The target is MreB from Pseudomonadales, a rod shape-determining protein and bacterial relative of actin; the sequence used here may be just one domain of it. Its binding site combines helices and loops, with hydrophobic side chains set among charged ones.

Target sequence: MRKALTVELYVKVATDTFRISLLSEPGREQSFRSTEVFTTRRLLVGEFSIAENCLKKAIASVVGKSLIPKSVAVVIHPEEMVDGGLSQVEERIYRELCYGAGARKVALWVGKDLSPSELRKLLDKV

The starting design is a 63-residue minibinder that meets the site with two helices: MNEEEALLELFRLFFRLYRLYKRIARRGGGKGAREVEYPLRMIEKIAEEAAELHEERRERRRR

A model of the two together, with the target as the first chain:
Amino acid sequence: MRKALTVELYVKVATDTFRISLLSEPGREQSFRSTEVFTTRRLLVGEFSIAENCLKKAIASVVGKSLIPKSVAVVIHPEEMVDGGLSQVEERIYRELCYGAGARKVALWVGKDLSPSELRKLLDKV
Amino acid sequence: MNEEEALLELFRLFFRLYRLYKRIARRGGGKGAREVEYPLRMIEKIAEEAAELHEERRERRRR
Repeated sequence: MRKALTVELYVKVATDTFRISLLSEPGREQSFRSTEVFTTRRLLVGEFSIAENCLKKAIASVVGKSLIPKSVAVVIHPEEMVDGGLSQVEERIYRELCYGAGARKVALWVGKDLSPSELRKLLDKV
Repeated sequence: MNEEEALLELFRLFFRLYRLYKRIARRGGGKGAREVEYPLRMIEKIAEEAAELHEERRERRRR
């Protein structure tokens, strides 16, 4: 098993924006604002294909080029429009968004910011 | 089947269709992407409107 082939990302979602950091480099968060609007009145990710394209480019930028293919694991953390919790439909949208953007492994989190060790715990449960 | 379960099944079908059309687009290159652009947009809009309606109903049930 080739354990060094996985990149773990913390992806926070806000209005038309993804903020992404590597779990290995938590202080180096990068912000990616979508050129087209994907947030709608009631859904943080409403325009799915626009959000998917934005996140795909953002992940590619953070992961960078490599001679060795890397597997991507994501903790996705919506920061807005979470009052009352997420519906099962909203949870499905976030998971599908990450898979479409290139993730092989996805964990969903709502709440306060998590430490790298807490993030790894979430990803290990998937 | 209750409303939330039915809507979740609708989204499972939407994502299956979405992935299928994306695969068709990739096999057709630039021409393929243009040929499926409108169908993909329509499917996406149906799913978005269904999710928006569901969220509106959840908001009305909250205190």

Nothing here has been tested at the bench: the structures and all effects on binding are a model's predictions. Each step edits the current lead, initially the starting design, and is compared with it. Target residues are always marked as such; all others belong to the binder.

Q: What does R58E, near the end of helix 2, do?

A: It is predicted to be deleterious. R58 forms a salt bridge with target E90, hydrogen-bonds to the backbone of target G85 and rests against target S87. Glutamate keeps only a faint contact with that serine, and its negative charge probably sits poorly near target E90. The starting design stays.

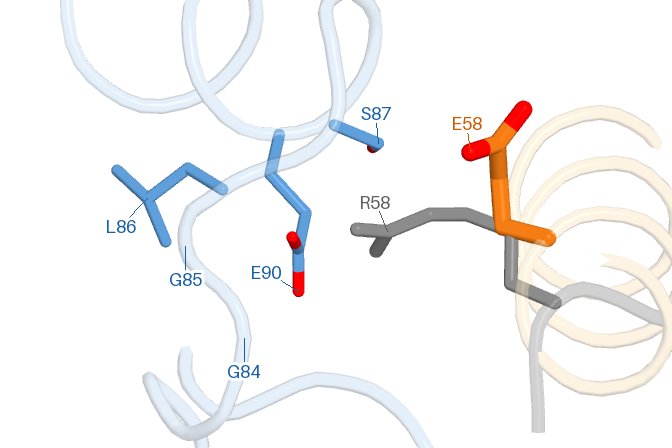
R58E near target G85, S87 and E90, with the old side chain gray, the new one orange and target residues blue. Throughout, dashed lines are the polar contacts of just the one model drawn; the text counts only contacts that most of the models share.

Q: How does L8F, in helix 1, fare?

A: This edit is predicted to be beneficial. Leucine touches only target Q88, while phenylalanine also reaches target V89 and R92. The binder shifts, bringing L40 against target F48 and S49 at the cost of some polar contacts. The larger ring likely covers this surface more fully. L8F is carried forward.

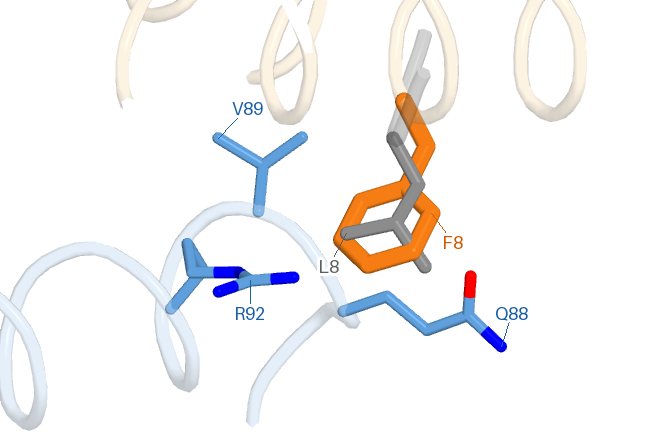
L8F with target Q88, V89 and R92.

Q: What about E5D in helix 1 with E44Q in helix 2?

A: Together they are predicted to be beneficial. E5 has no lasting contact, but the shorter D5 hydrogen-bonds to target Q88. Q44 gives up a hydrogen bond to the backbone of target F48 and forms one with target E47, replacing an awkward meeting of two negative charges. Either edit could be responsible, and both join the current lead.

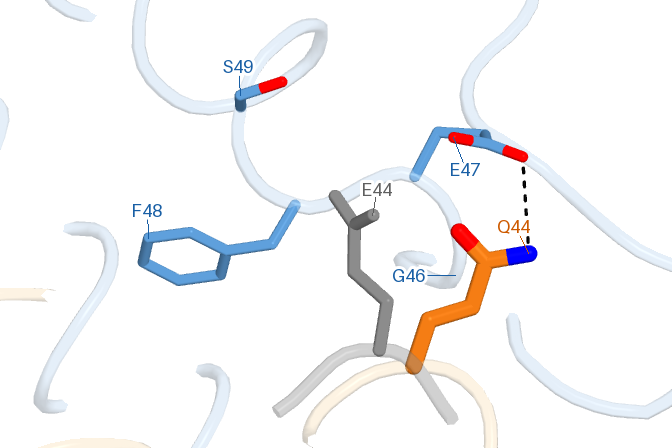
E44Q with target G46, E47, F48 and S49.

Q: And the same shortening one position earlier, E4D?

A: Here it is predicted to be deleterious. Neither side chain holds a steady contact with the target, but neighboring D5 loses its hydrogen bond to target Q88, so the cost may be indirect. E4 stays.

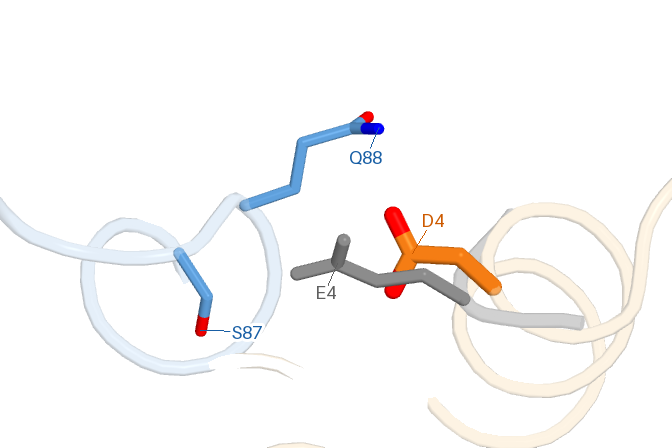
E4D with target S87 and Q88.

Q: What follows from L13R and Y18F, both in helix 1?

A: The pair is predicted to be strongly deleterious, and the model can no longer place the binder reliably. In the current lead, L13 makes no regular target contact, while Y18 lies against target F48 and hydrogen-bonds to target E52. Phenylalanine cannot make that bond, and arginine might disturb the binder's own packing, but this step cannot separate the two. Both are dropped.

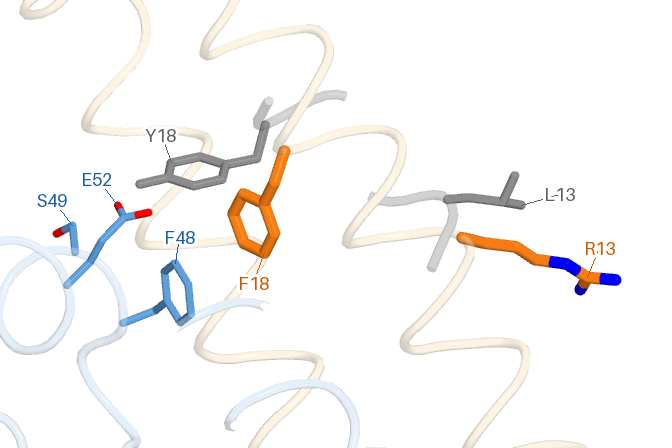
The Y18F and L13R variant laid onto the earlier pose, with target F48, S49 and E52.

Q: How do F11W in helix 1 and E55R in helix 2 turn out?

A: The combination is predicted to be beneficial. Tryptophan covers the same target residues as phenylalanine, V89, R92 and I93, perhaps more fully. R55 gives up a salt bridge to target R42 and only grazes target D83. Elsewhere, A47 settles against target L43 and A51 against target E90, while Q44 trades its hydrogen bond for contact with target G46. The credit cannot be divided, and both edits are kept.

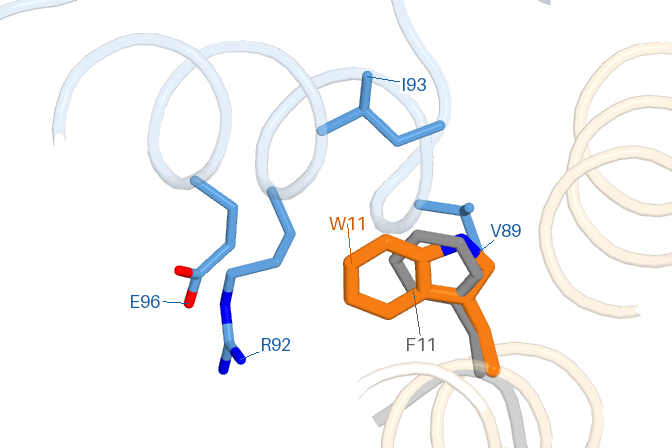
F11W with target V89, R92, I93 and E96.

Q: What happens with D5I and A47S?

A: They are predicted to be deleterious. Isoleucine cannot hydrogen-bond to target Q88 as D5 does. A47 fits against target L43, whereas serine only skims target L43, V89 and I93, a greasy setting that may not suit a hydroxyl. Q44 regains its bond to target E47, yet the current lead stands.

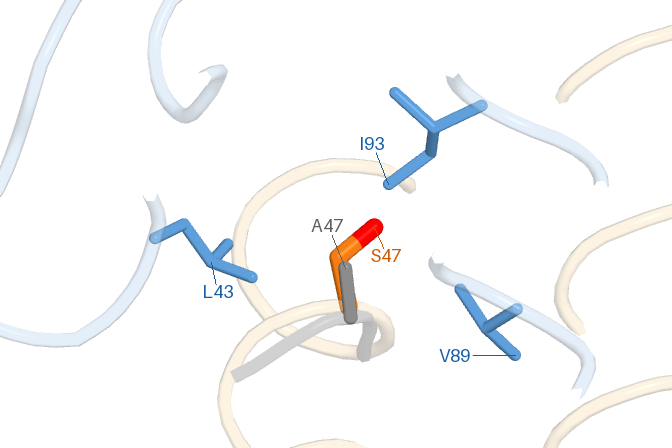
A47S with target L43, V89 and I93.

Q: What is the effect of K22Q in helix 1 and E35L in helix 2?

A: It is predicted to be neutral. K22's salt bridge to target E52 dwindles to a light touch, and position 35 has no stable target contact either way. The bridge may be dispensable because R19 pairs with the same glutamate. Neither edit is adopted.

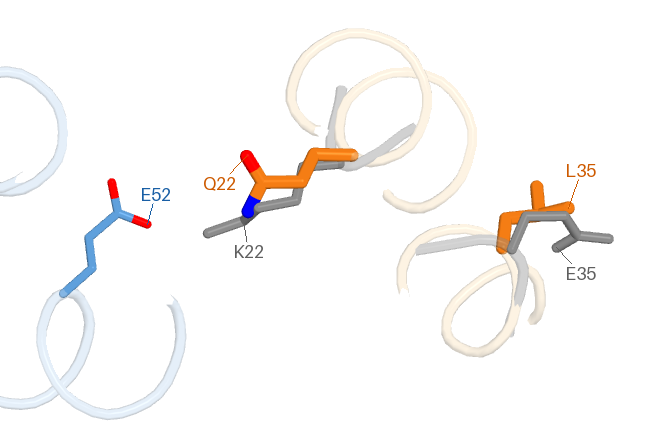
K22Q and E35L, with target E52.

Q: What if Y18F is paired with R58Q?

A: This pairing is predicted to be neutral and is not kept. F18 loses the hydrogen bond to target E52 but still lies against target F48, suggesting that the ring matters more than the hydroxyl. R58 by now only brushes target G84, as does glutamine. The result casts suspicion on L13R in the earlier pairing, although the current lead has changed since.

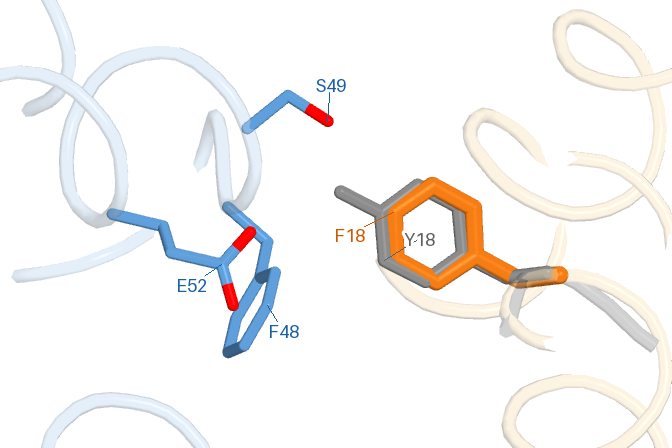
Y18F with target F48, S49 and E52.

Q: Where do L7K in helix 1 and E52W in helix 2 take the design?

A: They are predicted to be strongly deleterious, leaving no trustworthy model of the complex. Tryptophan removes the charge that lets the binder's E52 pair with target R42, and lysine puts a charge where L7 lightly touches hydrophobic target V89. Either could be the cause, and both are discarded.

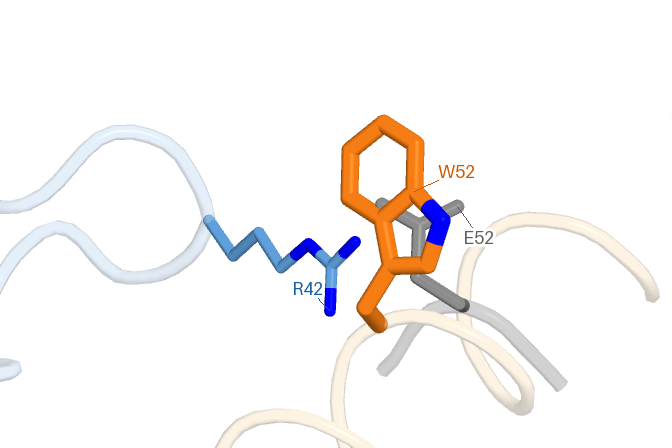
E52W with target R42.

Q: What does P39N do in helix 2?

A: It is predicted to be strongly deleterious, and the binder's placement becomes uncertain. P39 has no consistent target contact, so the interface offers no explanation. Proline restricts the backbone and may help shape this helix. It is retained.

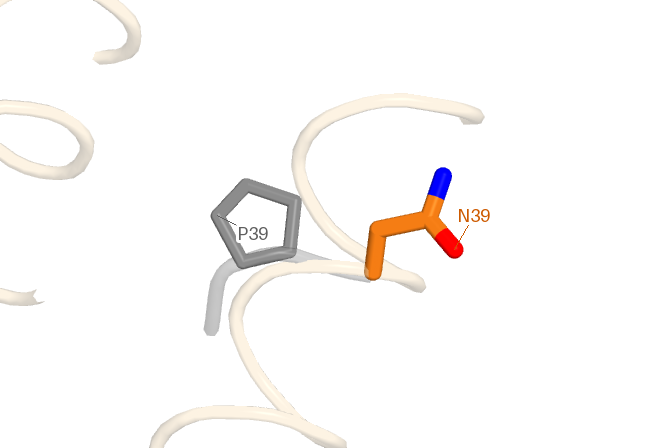
The P39N variant laid onto the earlier pose, with no target residue close enough to draw.

Q: How about reversing a charge in helix 2 with E48K?

A: The reversal is predicted to be strongly deleterious. E48 lies against target R42 and L43; lysine instead meets target G46 and forms a salt bridge with target E47. The binder shifts, separating D5 from target Q88, W11 from target R92 and L40 from target S49. The new bridge apparently cannot make up for this, and E48 stays.

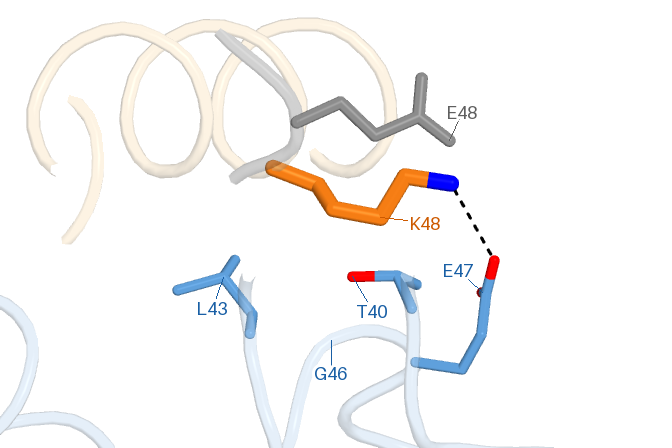
E48K with target T40, L43, G46 and E47, the old binder laid onto the new pose.

Q: And Y18H together with E48Q?

A: These too are predicted to be strongly deleterious. Histidine preserves the contact with target F48 and the hydrogen bond to target E52. Q48, however, leaves target R42 and L43 for target G46, and the binder shifts with the same losses as under E48K. This suggests that a negative charge near target R42 helps hold the pose, though Y18H may contribute. Neither is kept.

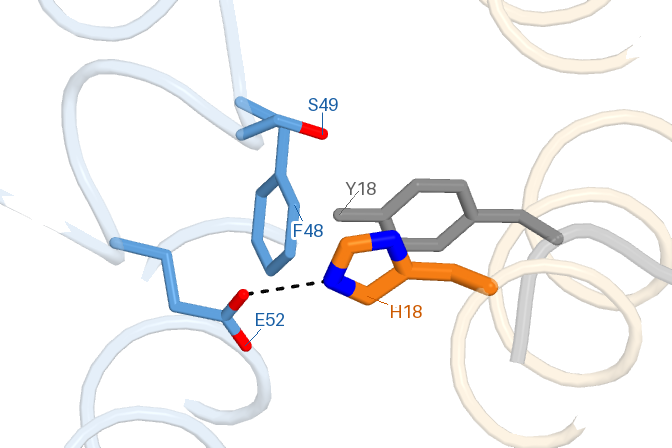
Y18H with target F48, S49 and E52.

Q: What comes of Y18R and Q44F?

A: The two are predicted to be strongly deleterious, with no dependable binding arrangement. Arginine removes the ring that sits against target F48, and phenylalanine adds bulk where Q44 meets target G46. Lost packing and crowding are both plausible, and the current lead is unchanged.

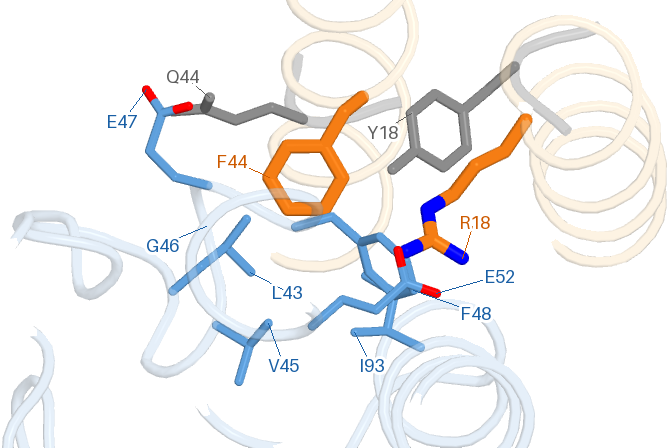
The Q44F and Y18R variant laid onto the earlier pose, with target L43, G46, E47, F48 and E52.

Q: How does the design respond to D5S and A50Q?

A: The change is predicted to be strongly deleterious. S5 lacks the hydrogen bond to target Q88, and Q50, in helix 2, loses alanine's contact with target V89. The binder moves, and I43 parts from target F48. Glutamine may be too large here, but its effect is not isolated. Both edits are set aside.

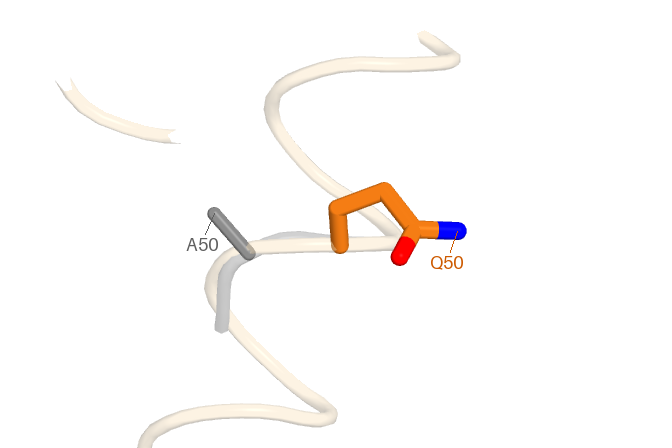
A50Q, the old binder laid onto the new pose, with no target residue close enough to draw.

Q: What about the neighboring edits L7R and F8M?

A: They are predicted to be strongly deleterious and are dropped. R7 grazes target V89 as leucine does, and M8 still reaches target Q88, V89 and R92, so their own contacts explain little. The pose shifts, however, detaching D5 from target Q88 and W11 from target R92. Either the missing rigid ring or the added charge could be responsible.

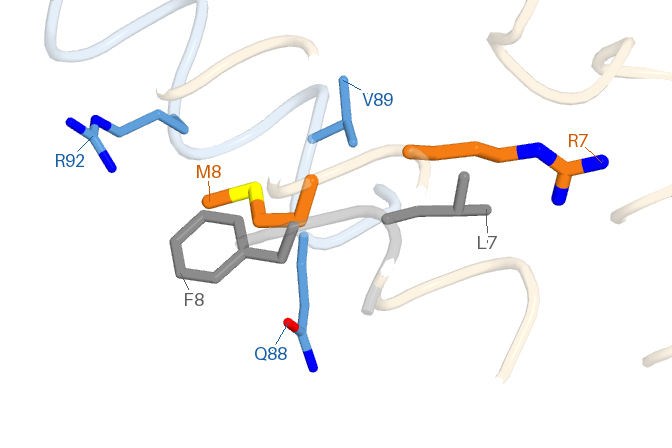
F8M and L7R, with target Q88, V89 and R92.

Q: What do L40K and E52D, both in helix 2, achieve?

A: They are predicted to be neutral. Lysine loosens the contact with target S49, while aspartate preserves the salt bridge to target R42, suggesting that charge matters more than length there. New salt bridges join E48 to target R42 and R55 to target E90, without a net gain. The current lead stays.

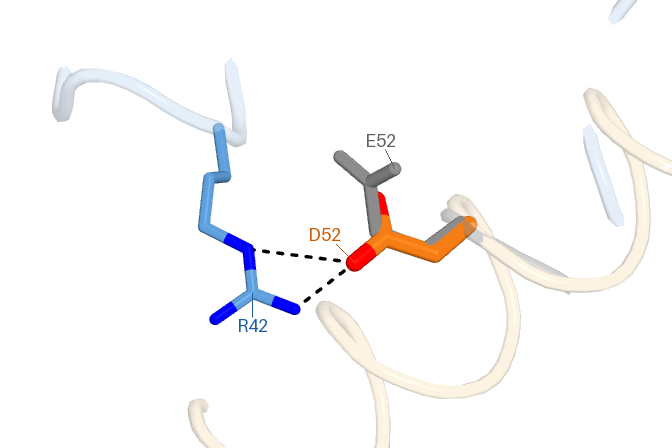
E52D with target R42.

The best design overall carries E5D, L8F, F11W, E44Q and E55R. It is predicted to bind far better than the starting design, and its interface is modelled with confidence.

Final sequence: MNEEDALFELWRLFFRLYRLYKRIARRGGGKGAREVEYPLRMIQKIAEEAAELHRERRERRRR

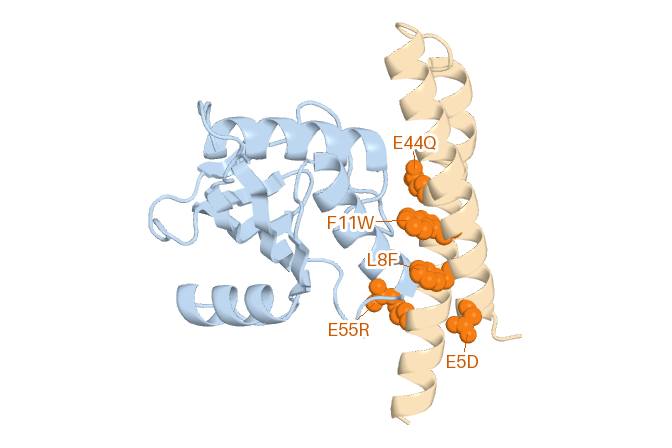
The final complex, with the target pale blue, the binder pale orange and side chains that differ from the start as orange spheres.

For this target, the predictions favor large aromatic side chains at binder positions 8 and 11, covering the patch around target V89, R92 and I93, and aspartate at 5 to hydrogen-bond with target Q88. F15 and a ring at 18 cover target F48, while R19 pairs with target E52. On helix 2, they favor acidic residues at 48 and 52 near target R42, neutral glutamine at 44 near target E47, and small alanines at 47, 50 and 51. Many of these preferences rest on paired edits or contacts alone, so they are tentative.

The clearest things to avoid are lysine at 48 and asparagine in place of P39. Glutamate at 58, aspartate at 4 and, less certainly, positive charges at 7 or 13 are also disfavored. Throughout, the predictions favor preserving the overall fit over gaining a single salt bridge.